# Nanobody substitutions at the CheW interface

Target, chemotaxis protein CheW from Helicobacter pylori: MSNQLKDLFERQKEASAGSKQEDNEEVLQFIGFIIGDEEYAIPILNILEIVKPIGYTRVPETPNYVLGVFNLRGNVFPLISLRLKFGLKAEKQNKDTRYLVVRHNDQIAGFFIDRLTEAIRIKQTDIDPVPETLSDNNNLTYGIGKQNDRLVTILRVEEILKKDF

Starting nanobody: QWQLVESGGGLVQAGGSLRLSCTASGRTGLPYAMGWYRQTAGNEREWVAYILISGSTNYADSVKGRFTISRDNAKNTVYLQMNSLKPEDTAVYYCAAASDTSSFEDPDDEGISWGQGTPVTVSS

Folding the sequences together gives this model.
Amino acid sequence: MSNQLKDLFERQKEASAGSKQEDNEEVLQFIGFIIGDEEYAIPILNILEIVKPIGYTRVPETPNYVLGVFNLRGNVFPLISLRLKFGLKAEKQNKDTRYLVVRHNDQIAGFFIDRLTEAIRIKQTDIDPVPETLSDNNNLTYGIGKQNDRLVTILRVEEILKKDF
Amino acid sequence: QWQLVESGGGLVQAGGSLRLSCTASGRTGLPYAMGWYRQTAGNEREWVAYILISGSTNYADSVKGRFTISRDNAKNTVYLQMNSLKPEDTAVYYCAAASDTSSFEDPDDEGISWGQGTPVTVSS
Repeated sequence: MSNQLKDLFERQKEASAGSKQEDNEEVLQFIGFIIGDEEYAIPILNILEIVKPIGYTRVPETPNYVLGVFNLRGNVFPLISLRLKFGLKAEKQNKDTRYLVVRHNDQIAGFFIDRLTEAIRIKQTDIDPVPETLSDNNNLTYGIGKQNDRLVTILRVEEILKKDF
Repeated sequence: QWQLVESGGGLVQAGGSLRLSCTASGRTGLPYAMGWYRQTAGNEREWVAYILISGSTNYADSVKGRFTISRDNAKNTVYLQMNSLKPEDTAVYYCAAASDTSSFEDPDDEGISWGQGTPVTVSS
């Protein structure tokens, strides 16, 4: 498990410390969503808000996966297409499209996603971390979570937010 | 759709307090947004407060400083502590849940789930 995932897990435990129940099972919470044919998840502590699409304005001289900027409640944020970031073909916006407004430290952006699935609770023992040596080219994945018969790729928000431009 | 069961309503004198609760069930996932609307006779439902799964909160201006919303994700339950109640707070309070903020903020959105309502009466 990456150090950042461990830190997020500890902060989630502290955020729920008011209940401090005797549940010994370590459970992490995520928002699940679809990009292409795969399910991905982002820790809930990285999510500021989930909204329906908002109009955006293209910004010249940015990578193709930066769709533009959008205004949410008076603040302007970049909009990142996760499809394009993952090397998939672009998809037109539809009724299921959402923006995940995410944060890591002082960086905030919207992630354009194909559709939500659900908020997910995954036991720590059901997360298979990806060794950093195997992920050094793309480094976008914390690990693979298992929930029943489905596999969910847990993303590293901080790596997606790193600018190449 | 989540099934939402509210409790805690009743009759209280102005200046008094009540605590509402609402438990969500019927689905395996947690509601991303939970909160309350209220409705007086002859009027549309009015948003009161919501809390996101992360703990982030939002309040209508009319209740800021008097109402506090909180959430226990382990119990899938949301609470509304209503203090310094005024006769204008008299309404039927409806628990609501949704998978995104935009849906929660639009009471006509088909993605919002509703409770049965719990009446609150604040006498002068």

The site consists mostly of CheW strands, notably L48 to V51 and L116 to A119. From the binder's CDR3, T101 pairs backbones with target I50 and S102 hydrogen-bonds to the target K52 backbone. Binder D100, E105 and D109 form salt bridges with target R98, R73 and K52, respectively. CDR1 meets target I50 and R121, and CDR2 meets target I44.

Numbering is sequential along each chain. All structures and outcomes here are model predictions, untested by experiment. Each candidate is built from and compared with the reference, the best design so far.

## CDR1 and the CDR3 contacts around target I50

The first candidate, G to M at position 29 in CDR1 with T to V at position 101 in CDR3, is predicted to impair binding severely. No reliable pose emerges. Valine lacks threonine's hydroxyl, so it may forfeit a hydrogen bond to the target I50 backbone, though either substitution could be responsible.

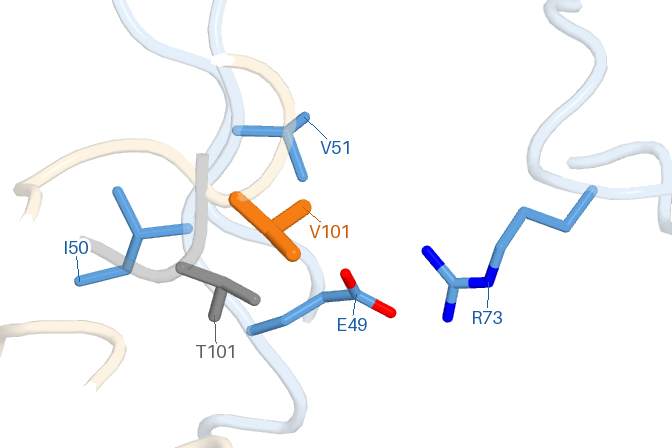
T to V at position 101 near target E49, I50, V51 and R73, with the old side chain gray, the new one orange and target residues blue. Dashes in these pictures mark polar contacts in a single prediction; the text counts only contacts that most of the models share.

With T to H at position 28 and Y to M at position 32, both in CDR1, the modelled interaction is essentially unchanged. Position 28 stays peripheral. Methionine loses tyrosine's hydrogen bond to the target I50 backbone but rests against target I31 and I50, perhaps an even trade.

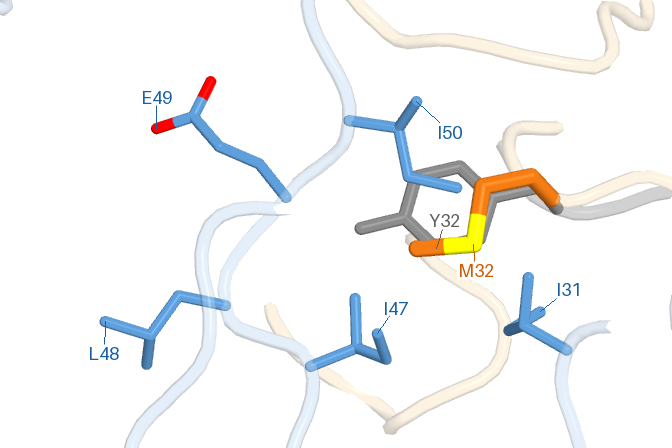
Y to M at position 32, near target I31, E49 and I50.

Pairing T to R at position 28 with D to E at position 100 is computed to be highly unfavorable. Binder D100 sits against target I50 while bridging to R98, whereas the candidate cannot be placed reliably. Glutamate preserves the charge, so its extra length or the added arginine may be the problem.

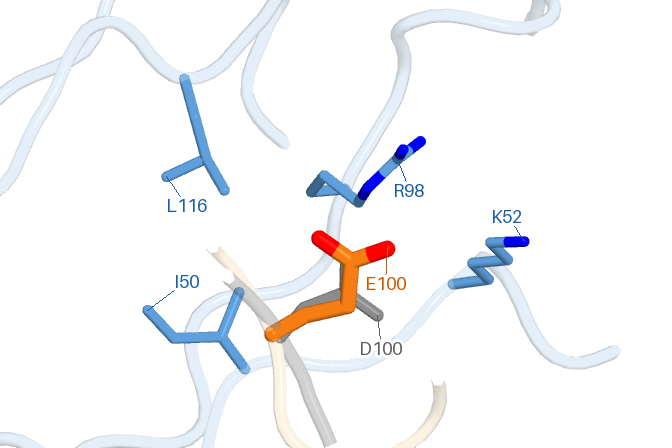
D to E at position 100, near target I50, K52, R98 and L116.

L to S at position 30 in CDR1, with E to D at position 110 in CDR3, is predicted to improve binding. Leucine's packing against target R121 gives way to a glancing contact with target A119, and neither acid at 110 engages CheW steadily. These contacts do not explain the gain. Both substitutions enter the reference.

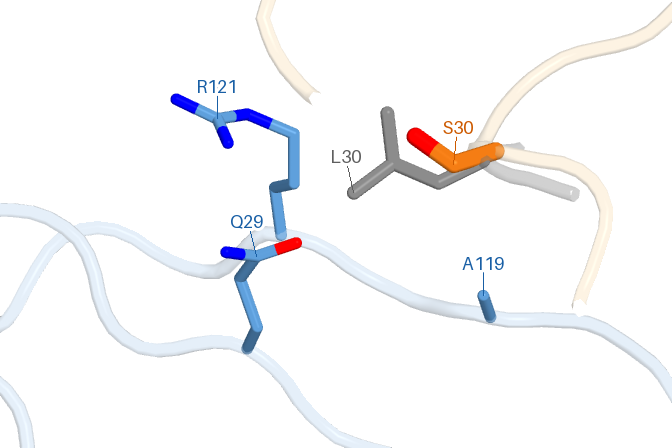
L to S at position 30, near target Q29, A119 and R121.

The candidate with S to W at position 30 and D to K at position 100 is expected to be a much weaker binder. It has no dependable pose. Lysine puts a positive charge where an acid paired with target R98, a plausible cause, although tryptophan's bulk may contribute.

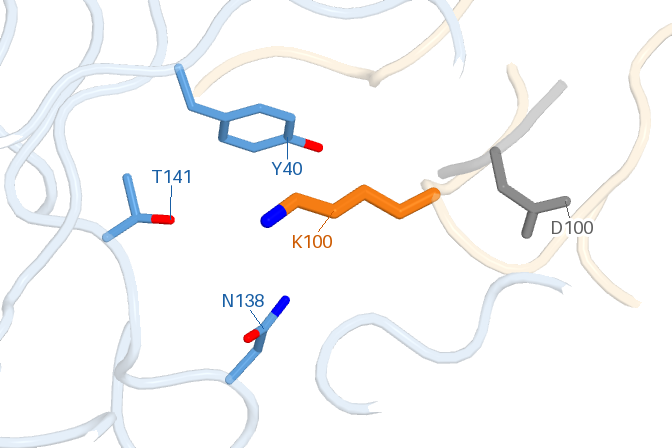
D to K at position 100, with the old binder overlaid on the new pose, near target Y40, N138 and T141.

## CDR3 and CDR1 along target L116 to A119

S to M at position 99 in CDR3 is computed to be about neutral. Serine only grazes target I50 and L116, while methionine lies against target E118. Binder R27 gains a salt bridge to target E118, but binder Y32 and T101 lose hydrogen bonds to the target I50 backbone, possibly cancelling the gains.

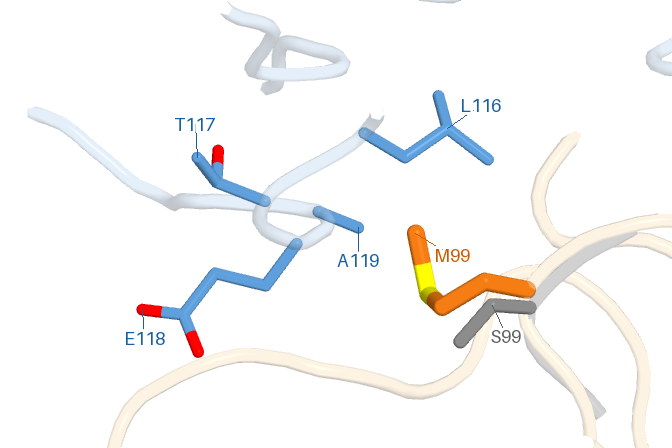
S to M at position 99, beside target L116 to A119.

With S to R at position 99, the modelled interaction gets slightly stronger. Arginine lies against target L116 and hydrogen-bonds to the backbone there and at T117. Its long side chain, tipped with donors, seems suited to reaching these carbonyls. R99 is carried forward.

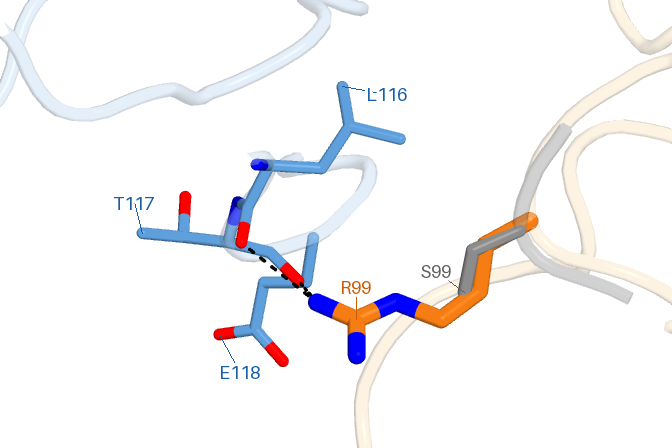
S to R at position 99, beside target L116, T117 and E118.

Combining G to F at position 29, S to L at position 30 and, in CDR3, I to L at position 112 is predicted to impair binding greatly. The binder shifts, bringing its L30 against target Q29, I44 and A119 and losing hydrogen bonds to target E118 and I50. Neither F29 nor L112 of the binder holds a steady contact, leaving the cause unclear.

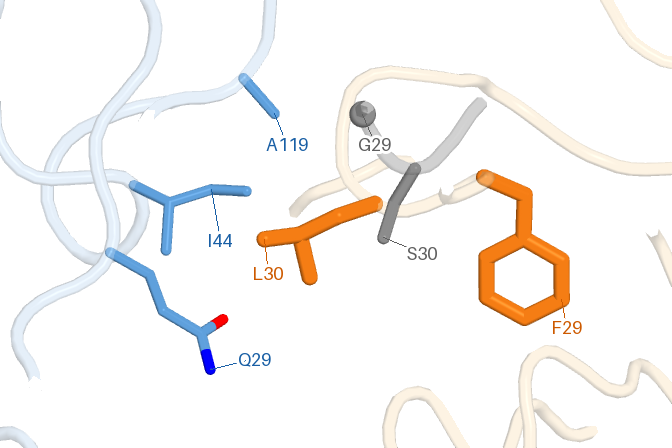
S to L at position 30 and G to F at position 29, with the old binder overlaid on the new pose, near target Q29, I44 and A119.

Y to V at position 32, R to W at position 99 and E to Y at position 105 together make the modelled interaction far weaker. Valine and tryptophan still pack, but hydrogen bonds from these positions to the target backbone disappear, as does the salt bridge from 105 to target R73. Packing apparently cannot replace these polar contacts collectively.

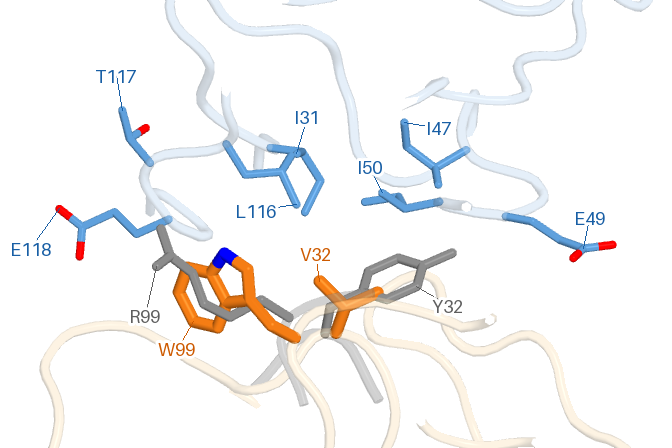
R to W at position 99 and Y to V at position 32, near target I31, I50 and L116 to E118.

S to T at position 102 in CDR3 leaves predicted binding about the same. Threonine keeps both the packing against target K52 and the hydrogen bond to its backbone, suggesting that either small hydroxyl side chain fits this pose. The reference retains serine.

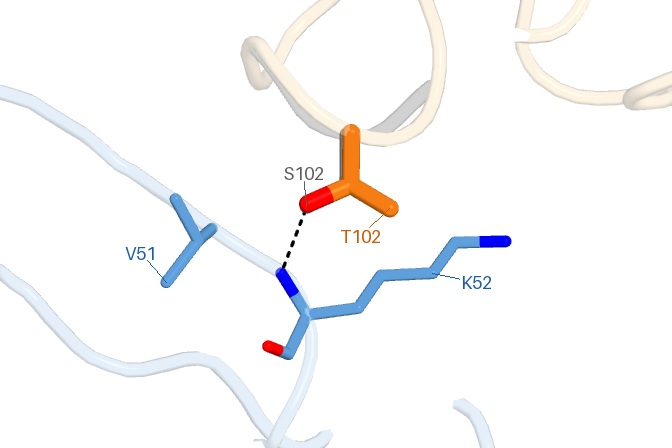
S to T at position 102, beside target V51 and K52.

A candidate carrying S to V at position 30, Y to S at position 32 and I to A at position 112 is expected to be a weaker binder. Valine meets target A119, serine preserves the hydrogen bond to target I50, and alanine makes no lasting contact. Lost hydrogen bonds from binder T28 and T101 may outweigh new CDR2 contacts.

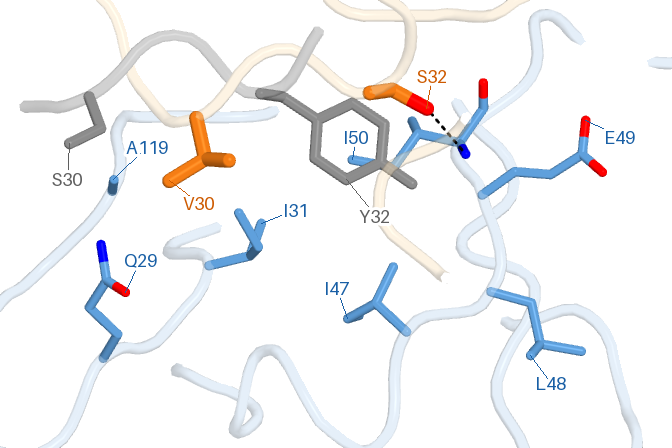
Y to S at position 32 and S to V at position 30, near target Q29, E49, I50 and A119.

I to M at position 53 in CDR2, D to V at position 100 and S to F at position 102 are computed to be very unfavorable together. No trustworthy pose remains. The candidate alters the residue facing target I44 and removes both the acid serving target R98 and the hydroxyl beside target K52, so several causes are plausible.

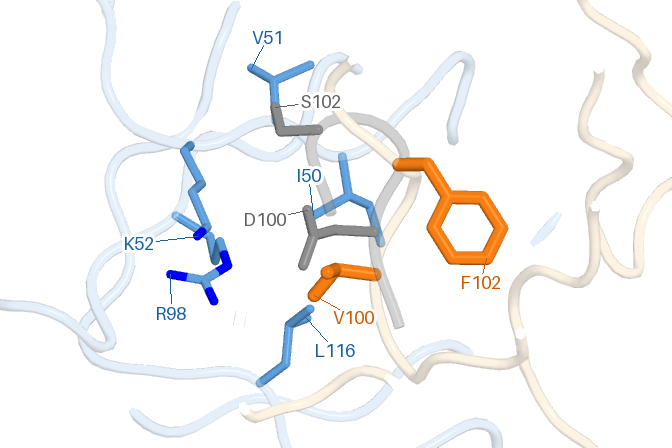
D to V at position 100 and S to F at position 102, near target I50, K52 and R98.

## CDR1 beside target Q29 and A119

On its own, S to L at position 30 is predicted to impair binding. Leucine reaches target R121 and pairs backbones with target A119, but binder Y32 and T101 lose hydrogen bonds to target I50. In this setting, the local gains appear insufficient to cover the losses.

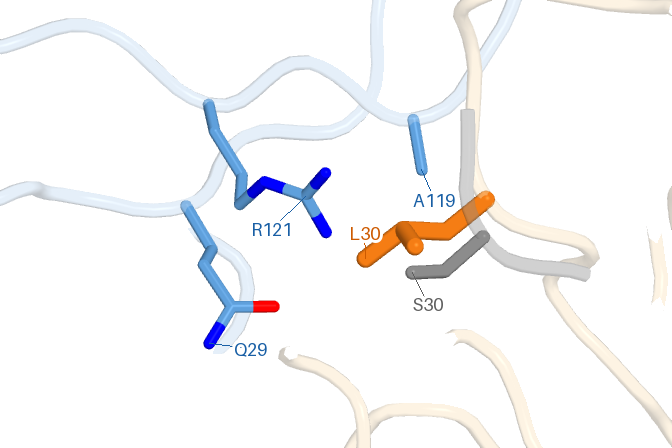
S to L at position 30, near target Q29, A119 and R121.

Combining G to F at position 29, S to L at position 30 and A to V at position 33 is predicted to improve binding. Leucine only brushes target Q29 and I44, and the other new residues have no steady partner. The pose shifts, sacrificing hydrogen bonds from binder T28 and Y32 but settling binder P31, L52 and I53 against target A119, E49 and I47, respectively.

The earlier F29 and L30 candidate differs only in having A33 and L112, so V33, the retained I112 or both probably matter indirectly, perhaps through loop shape. All three substitutions join the reference.

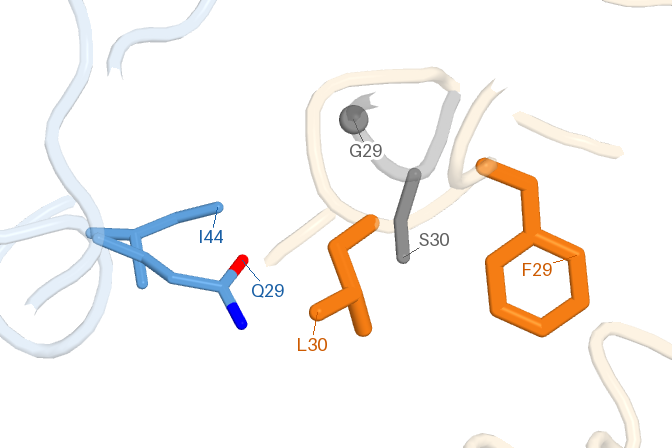
S to L at position 30 and G to F at position 29, with the old binder overlaid on the new pose, near target Q29 and I44.

## CDR2 and CDR3 along target L48 to K52

The modelled interaction gets much weaker with S to R at position 102. Serine nestles against target K52 and bonds to its backbone, whereas arginine yields no credible pose. Its size, or its positive charge beside that lysine, may be incompatible with the fit.

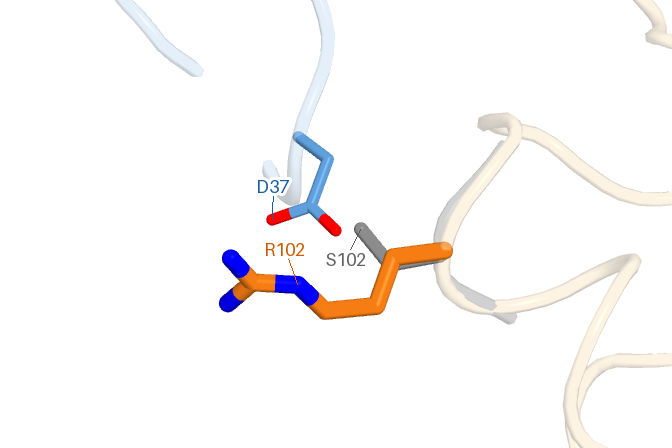
S to R at position 102, with the old binder overlaid on the new pose, near target D37.

S to Y at position 54 in CDR2 is computed to be strongly unfavorable. Serine hydrogen-bonds to the target L48 backbone through both main chain and side chain. With tyrosine the binder's placement becomes uncertain, suggesting that this close approach leaves no room for a ring.

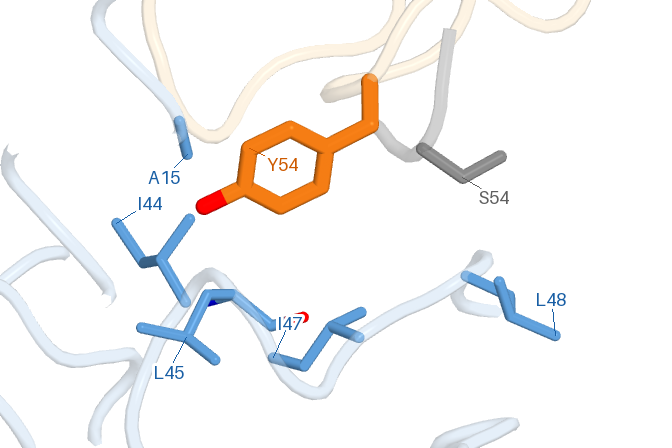
S to Y at position 54, near target I44, L45, I47 and L48.

L to S at position 30 plus S to T at position 102 is expected to give a far weaker binder. Threonine holds on to target K52, but the pose moves, and binder P31 and I53 lose packing against target A119, I44 and I47. Both new residues are tolerated in earlier candidates, so their effects seem to depend on the surrounding sequence.

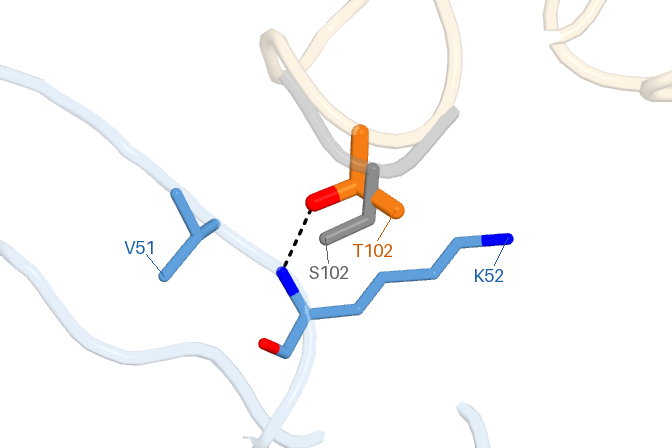
S to T at position 102, beside target V51 and K52.

L to S at position 30, N to R at position 58 in CDR2 and S to T at position 102 are together predicted to impair binding. The pose again shifts and sheds the same packing. Arginine lies against target R73, which asparagine only skims. The penalty is smaller than without R58, so its added packing may outweigh the repulsion between like charges.

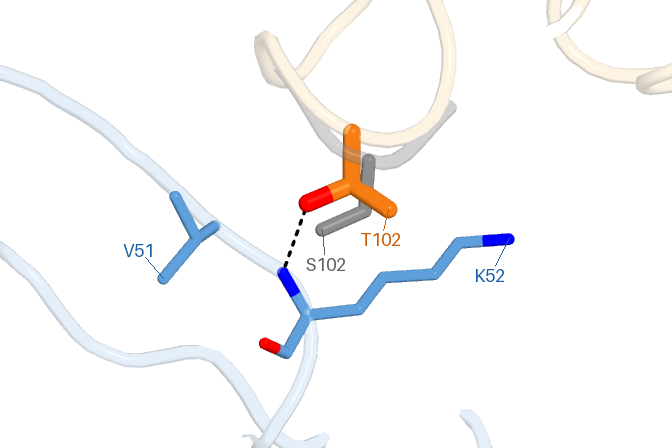
S to T at position 102, with target V51 and K52.

With S to F at position 54, N to Q at position 58 and S to Y at position 102, the modelled interaction weakens sharply. No convincing pose is found. Rings replace the serines that bond to the target backbone at L48 and K52, probably crowding both spots, though no single effect is isolated.

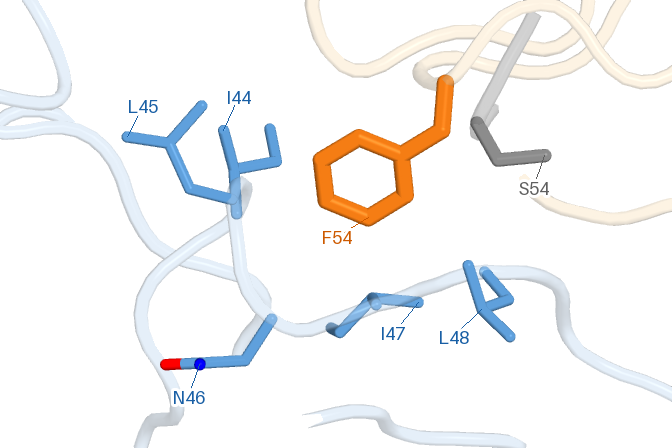
S to F at position 54, beside target I44 to L48.

## The whole interface

The best design overall: QWQLVESGGGLVQAGGSLRLSCTASGRTFLPYVMGWYRQTAGNEREWVAYILISGSTNYADSVKGRFTISRDNAKNTVYLQMNSLKPEDTAVYYCAAARDTSSFEDPDDDGISWGQGTPVTVSS

It carries G to F at position 29, A to V at position 33, S to R at position 99 and E to D at position 110, and is expected to be a much stronger binder than the start. Its interface is predicted with confidence.

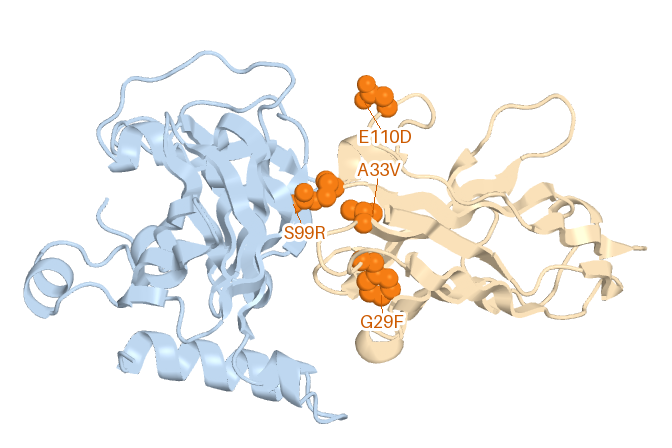
The final complex, with CheW pale blue, the nanobody pale orange and side chains that differ from the start as orange spheres.

The predictions favor a binder that follows the CheW backbone from L48 to K52 with small hydroxyl residues: binder S54 at target L48, T101 at target I50 and S102 at target K52. They also favor acids at 100 and 109 facing target R98 and K52 and, modestly, arginine at 99 reaching the target T117 backbone. Nonpolar binder P31, L52 and I53 supply the packing.

CDR1 is best judged as a unit, since serine at 30 is preferred alongside G29 and A33, while the best design has leucine alongside F29 and V33. The clearest things to avoid are tyrosine at 54 and arginine at 102, and probably other bulky residues there. Replacing D100 or T101 also looks costly, although that evidence comes only from combined substitutions.